Target, a Sel1 repeat family protein from Methanomassiliicoccales, possibly a single domain: MPRIGDARSCIILGRMYWSGDGVPRDISFARALYYSAEISDDPSAVREMARMYEEGDCSTEDPVRARELMLRADELEIAALRKTERGKAAAE

Starting binder, a nanobody (VHH): EVQLVESGGGLVQAGESLRLSCAASGSTSSIILMGWYRQPPGKQREGVAAIIADRLIMYAESVKGRFAISKANAKNTVYLQMNSLRPEDTAVYYCKVLTDTDPYWGQGTQVTVSS

Co-folded model of the target and the binder:
């Protein structure tokens, strides 16, 4: 039975499988975990993934993908701010 | 090489449900991830849900509690049950499969939710 995960857990597990830290190394599974973490609407998780790809940190360096994810994180932060401003306006 | 066939899209009213299906065929033994992405009108494609190695499920926050992903392993088929649909869920929905070497995408199926 699959468990429902979150972006932070996927990133942690992905790093473990990429490095073989406490588990047998499995790059394909690590990539699947990273792909899944990128589904997140959490801009901090998306930005962490972007930094991992920019530096090749427990991943293969991929500056194009890093830039795409950083732009998406910016968009998510802007959307979150707009929701907050609408909530404040409605409450006044 | 993997081939994907999506079905189940359509036009529904807000609050109604739809069930999407995606059947994988070909070289399916190395599939690690099956999932769903969507492209709303005028926006970039975004992730919706995925099943990883039959052990982990991920959902976008905007669909948690409303959408349910499941898999029929004997058929290499992934499903997306979409409940409590909203106009914001209007998009072309794409099936995605990741093997140990490559990602694969379906052709897309339109989901339109009217208010």
């Amino acid at each position: 039975m699959p468990r429902i995960g979150d972006a932070r857990s996927c990133i942690i597990l992905g790093r473990m499988y990429w490095s073989g830290d406490g588990v047998p190394r499995d790059i394909s599974f690590a990539r699947a975990l990273y792909y899944s973490a990128e589904i997140s609407d959490d801009p901090s998780a998306v930005r962490e993934m972007a930094r991992m790809y920019e530096e090749g940190d427990c991943s293969t360096e991929d500056p194009v993908r890093a830039r795409e994810l950083m732009l998406r994180a910016d968009e998510l932060e802007i959307a979150a701010l707009r929701k907050t401003e609408r909530g404040k306006a409605a409450a006044e | 090489e993997v081939q994907l066939v999506e079905s189940g899209g359509g036009l529904v009213q807000a609050g109604e449900s739809l069930r999407l299906s995606c059947a994988a065929s070909g070289s399916t033994s190395s599939i690690i991830l099956m999932g769903w992405y969507r492209q709303p009108p005028g926006k970039q494609r975004e992730g919706v849900a995925a099943i990883i190695a039959d052990r982990l499920i991920m959902y976008a926050e905007s669909v948690k509690g409303r959408f349910a992903i499941s898999k029929a392993n004997a058929k290499n088929t992934v499903y997306l049950q979409m409940n409590s649909l909203r106009p914001e869920d209007t998009a072309v929905y794409y099936c995605k499969v990741l093997t140990d070497t490559d990602p694969y995408w379906g052709q897309g199926t339109q989901v339109t939710v009217s208010s």

The site combines the target's N-terminal loop, P2 to D6, with a neighboring helical surface. Binder CDR2 runs along the loop and reaches target F29, A32 and S36. CDR1 and CDR3 meet the helix from target S28 to Y35, and framework residues E61 and S62 make backbone hydrogen bonds to target D41. Numbering is sequential along each chain and follows no antibody scheme.

All structures and binding effects described here come from prediction, and none from experiment. Each design is built on and compared with the reference, the best design so far, which is initially the starting binder.

Design 1, I52→T with K96→S, is computed to be unfavorable. In the reference, binder I52 packs against target F29, A32 and S36, and binder K96 lies against target Y35. Both replacements are smaller and carry a hydroxyl, so they may cover these surfaces less well, although the new complex is too uncertain to show this.

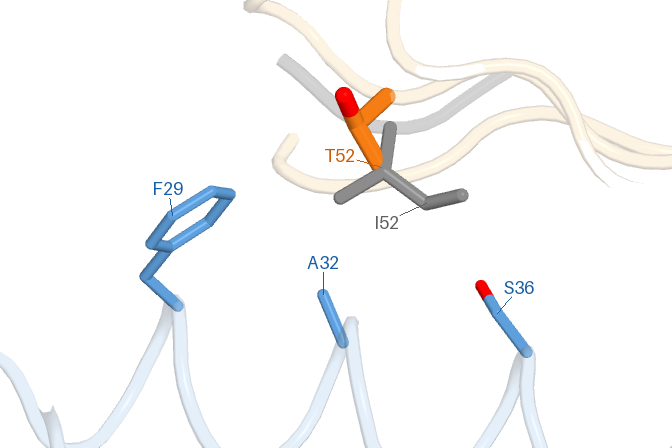
I52→T, overlaid on the reference pose near target F29, A32 and S36, with the old side chain gray, the new one orange and target residues blue. Here and below, any dashes link polar atoms that lie close in one sampled model; the discussion ignores those that don't recur across predictions.

Design 2 combines I57→S and D100→G and is expected to hurt considerably, with no reliable placement of the binder. Binder I57 rests on target P2 and pairs its backbone with target R3 and G5, while binder D100 makes a backbone hydrogen bond to target S28. Serine offers less nonpolar surface, and glycine may loosen CDR3.

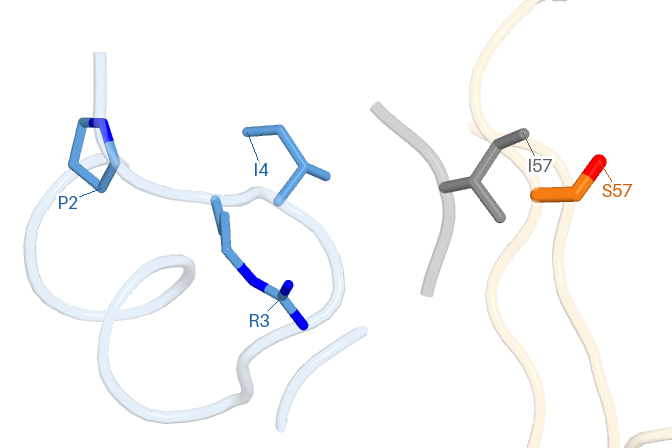
I57→S beside target P2, R3 and I4.

M58→Q and Y59→M, in design 3, are computed to be strongly unfavorable. Binder M58 fits among target G5, D6, A7, C10 and S36, and binder Y59 covers target I4. No dependable model emerges, but burying an amide in place of methionine and removing an aromatic ring could both be costly.

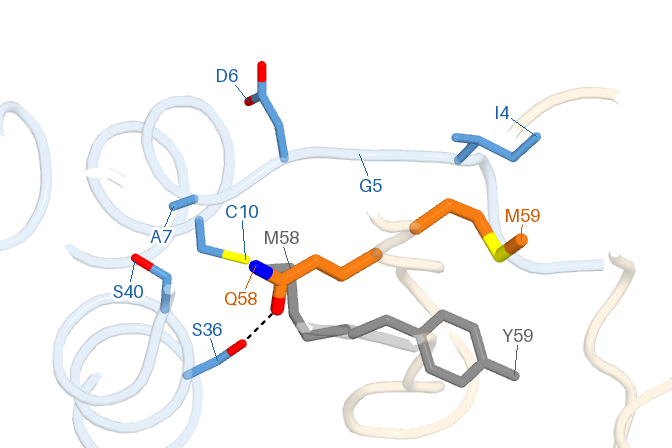
M58→Q and Y59→M with target I4, G5, A7, C10 and S36.

In design 4, I32→T and L33→R are expected to hurt substantially and leave the binding mode unresolved. Both original residues touch target A32, and binder I32 also reaches target S28. A long, charged arginine is plausibly a poor partner for the alanine's methyl group.

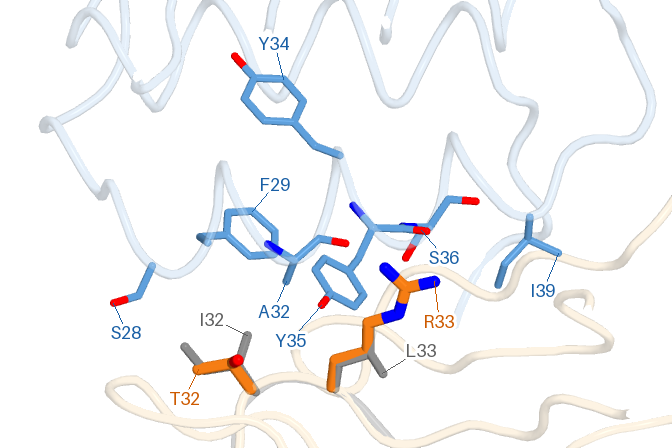
I32→T and L33→R, overlaid on the reference pose near target S28, A32 and Y35.

Design 5 carries I57→V and D100→R and is computed to be highly unfavorable. Valine shortens the side chain at target P2, and arginine reverses the charge beside target S28, close to the positive target R31. Without a trustworthy structure, the two effects cannot be separated.

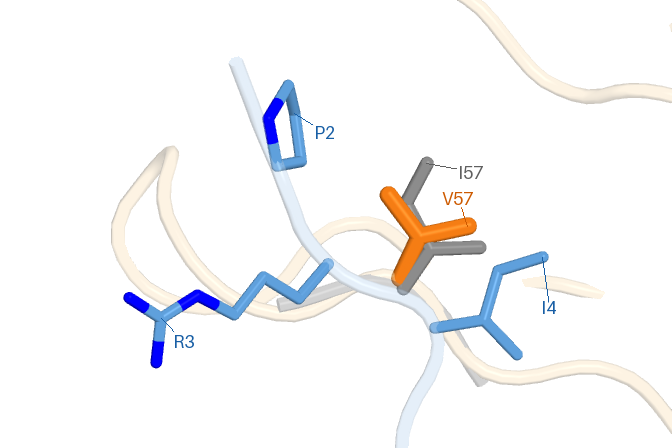
I57→V, overlaid on the reference pose at target P2, R3 and I4.

The pairing of Y59→V with K96→R in design 6 is expected to hurt greatly, and its geometry is uncertain. Valine has less reach toward target I4 than tyrosine. Arginine keeps the lysine's charge but brings a broader, flat end group to target Y35.

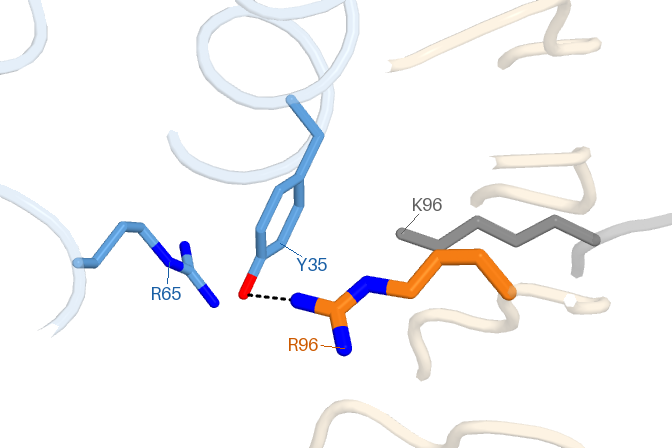
K96→R near target Y35 and R65.

For design 7, L56→D with M58→W, the computed effect is very unfavorable. Aspartate puts a charge where binder L56 meets target G5, and tryptophan may be too bulky for the recess that holds binder M58. The binder cannot be placed well enough to check either idea.

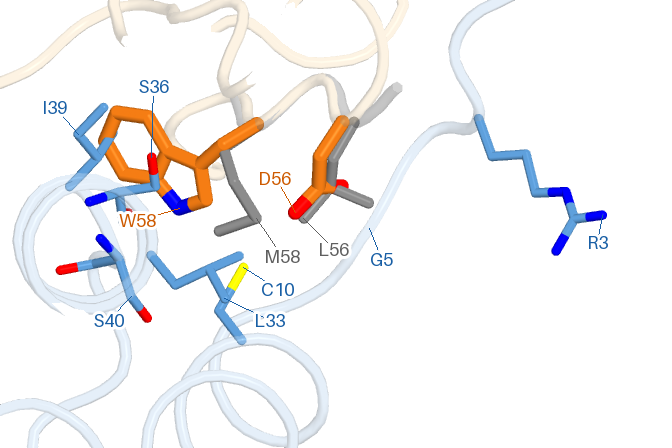
L56→D and M58→W, overlaid on the reference pose among target G5, C10, L33 and S36.

Design 8, I52→M with D100→S, is expected to hurt markedly and yields no credible complex. Methionine stays hydrophobic against target F29 and A32 but is unbranched and more flexible, while serine removes the negative charge near target S28. Either could be responsible.

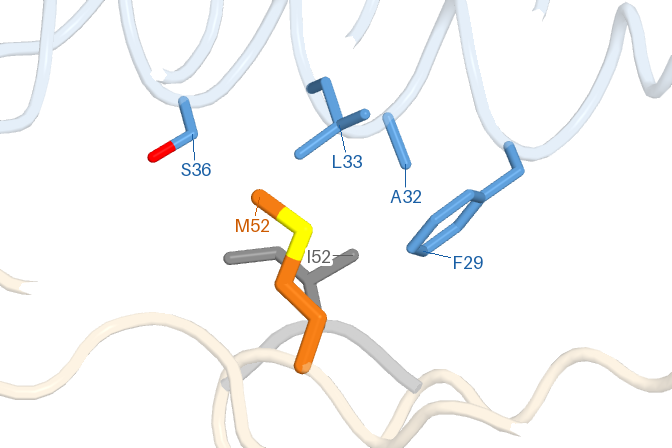
I52→M facing target F29, A32, L33 and S36.

Design 9 introduces I32→N and T99→G and is computed to be favorable. Binder N32 keeps the contact with target S28, a polar neighbor suited to an amide, but gives up target A32. Binder position 99 has no stable target contact before or after. Elsewhere, binder I52 gains target L33 and binder L56 loses target G5. These small exchanges do not clearly explain the gain. Both substitutions enter the reference.

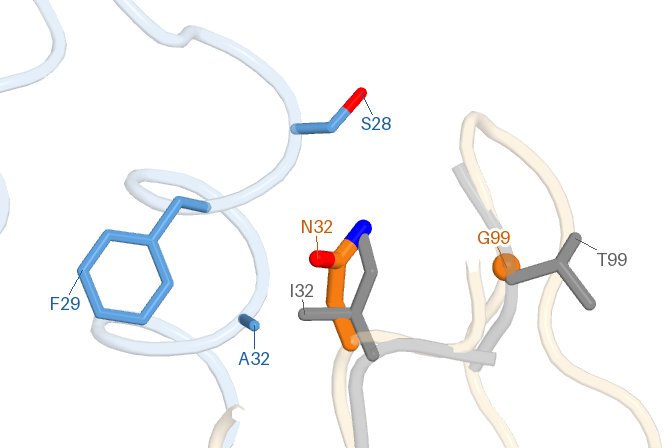
I32→N and T99→G with target S28, F29 and A32.

D54→V and D100→N, in design 10, are expected to hurt severely, leaving the pose in doubt. Binder D54 only grazes target P2, though valine could disturb the CDR2 turn. Asparagine preserves the shape of binder D100 beside target S28 but not its charge, which may matter near target R31.

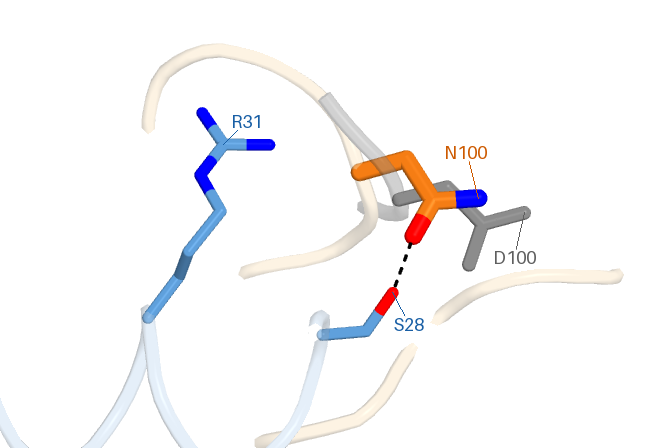
D100→N near target S28 and R31.

Design 11, with L56→F and P103→S, is computed to be unfavorable. In the reference, binder L56 sits loosely among several residues, including target G5, C10 and L13, and binder P103 brushes target Y35. A larger ring might crowd that space, and serine might relax CDR3, but the model is too unreliable to say.

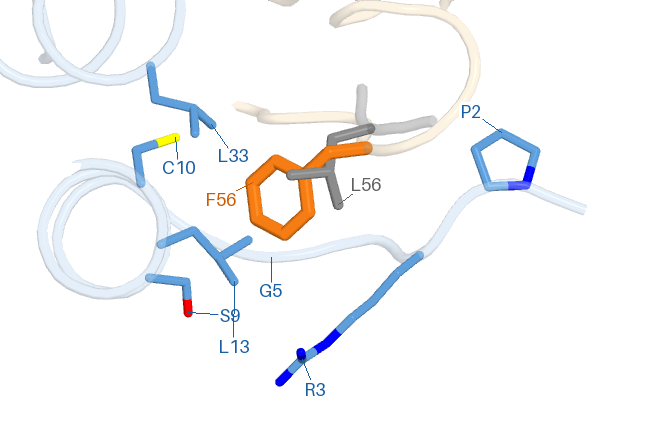
L56→F among target G5, C10, L13 and L33.

In design 12, Y59→W and D100→Y are expected to hurt a great deal, and no convincing arrangement is found. Tryptophan enlarges the ring over target I4, and tyrosine replaces the small acid at target S28. Every design altering binder D100 has fared much worse, although always with a second substitution present.

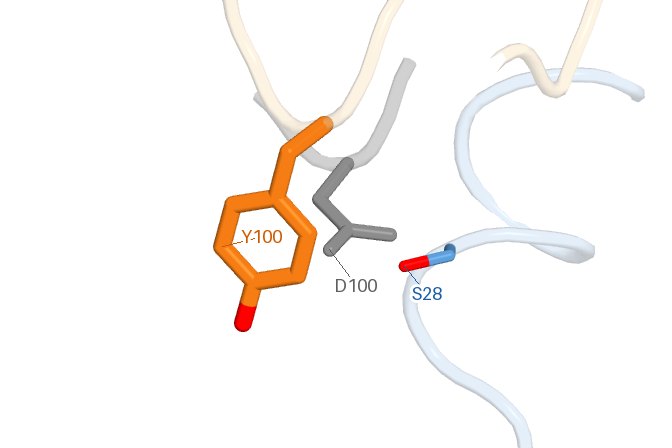
D100→Y beside target S28.

Design 13 joins M58→K with P103→W and is computed to be sharply unfavorable. Lysine would bring a charge into the methionine's recess by target A7 and C10, and tryptophan adds bulk near target Y35. The structure is indeterminate, but together with designs 3 and 7, this suggests that the recess prefers a slender, nonpolar side chain.

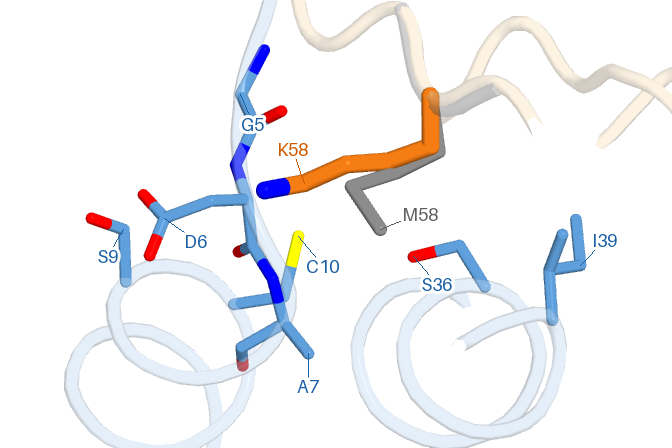
M58→K, overlaid on the reference pose among target G5, A7, C10 and S36.

Design 14, A53→G with R55→F, is expected to help. Binder F55 retains the arginine's backbone hydrogen bond with target R3 and adds packing against target F29, from which binder G53 largely withdraws. Removing the methyl group may make room for the two aromatic rings to meet. Binder N32 also gains target F29, and binder L56 gains target G5 and C10, while binder I52 loses target A32. This design becomes the reference.

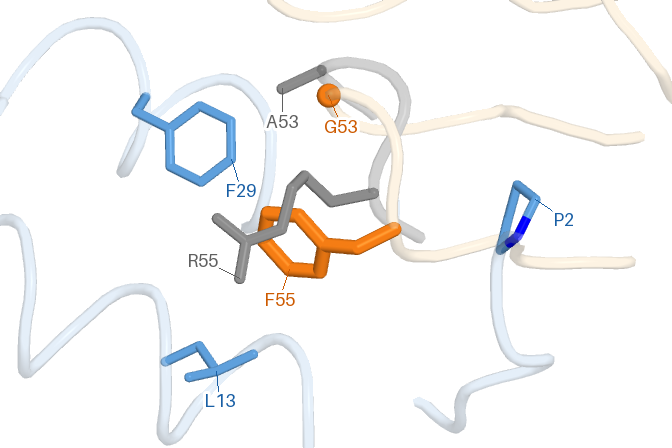
A53→G and R55→F with target P2, L13 and F29.

The combination of I52→W and F55→L in design 15 is computed to be unfavorable. The binder shifts, and its W52 hydrogen-bonds to target S28 and packs against target S28, F29 and A32, leaving target L33 and S36. Binder L55 holds neither of the phenylalanine's contacts, with target R3 and F29, and binder L56 loses target G5 and C10. Binder W36 and Y37 now reach target Y35, but apparently do not make up for the looser grip of CDR2.

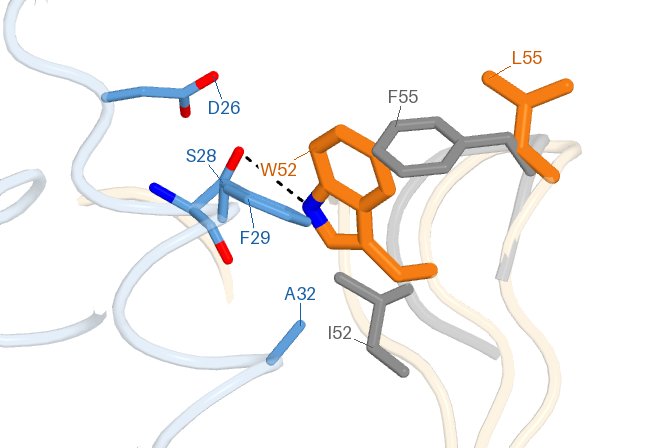
I52→W and F55→L, with the old binder overlaid on the new pose near target S28, F29 and A32.

Design 16 makes the substitutions I52→L and L98→Y, which together are expected to help. Binder L52 keeps target F29 and L33 and exchanges target S36 for A32. Binder Y98 keeps target A32 and Y35 and adds target R31, whose long side chain suits an aromatic neighbor. Binder L33 gains target Y35, and binder Y37 and A50 gain target I39. Broader coverage of the helix may outweigh three losses: binder N32 with target F29, binder L56 with target G5, and the hydrogen bond from binder F55 to target R3. Both substitutions are retained.

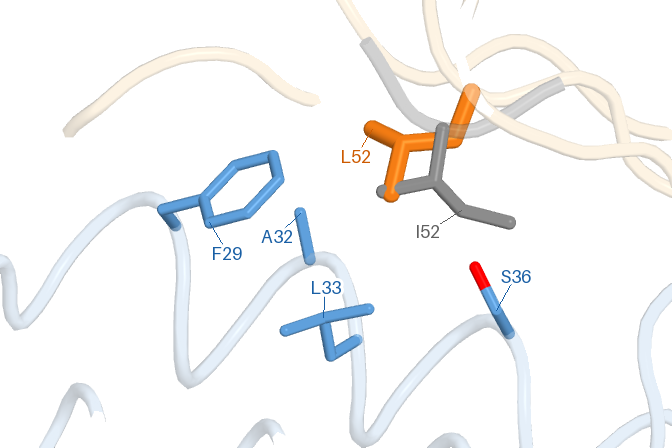
I52→L against target F29, A32, L33 and S36.

Design 16 is the best overall, carrying I32→N, I52→L, A53→G, R55→F, L98→Y and T99→G. It is computed to be far more favorable than the starting binder, with moderate confidence in the modelled interface.

Final binder: EVQLVESGGGLVQAGESLRLSCAASGSTSSINLMGWYRQPPGKQREGVAAILGDFLIMYAESVKGRFAISKANAKNTVYLQMNSLRPEDTAVYYCKVYGDTDPYWGQGTQVTVSS

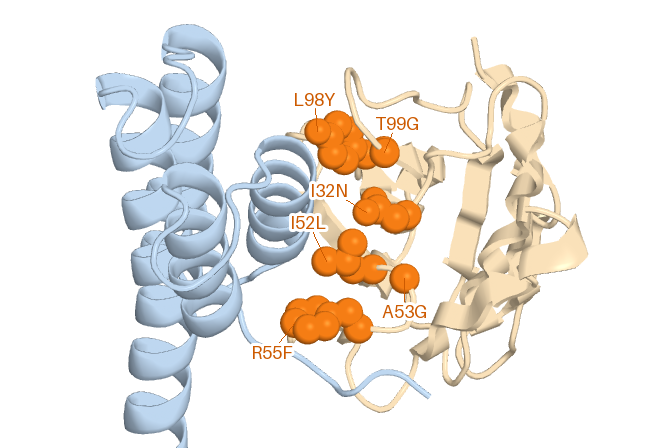
The final complex, with the target pale blue, the binder pale orange and side chains that differ from the start as orange spheres.

The predictions favor a binder that pairs with the target's N-terminal loop while covering the adjacent helix with nonpolar side chains. Because substitutions came in pairs, individual preferences remain inferences. On the loop side, the favored residues are binder I57, with backbone bonds to target R3 and G5, the slender M58 in the recess by target A7 and C10, and Y59 over target I4. On the helical side, they are a branched aliphatic residue at binder position 52, aromatic F55 against target L13 and F29 with a small neighbor at 53, and Y98 across target R31, A32 and Y35. Binder L33, L56, K96, D100 and P103 are best retained, as are the framework contacts with target D41, while position 32 accepts a polar side chain.

The predictions argue against new charges at binder positions 33, 56 and 58, large rings at 52, 56 and 58, smaller side chains at 57, and replacement of Y59 or D100.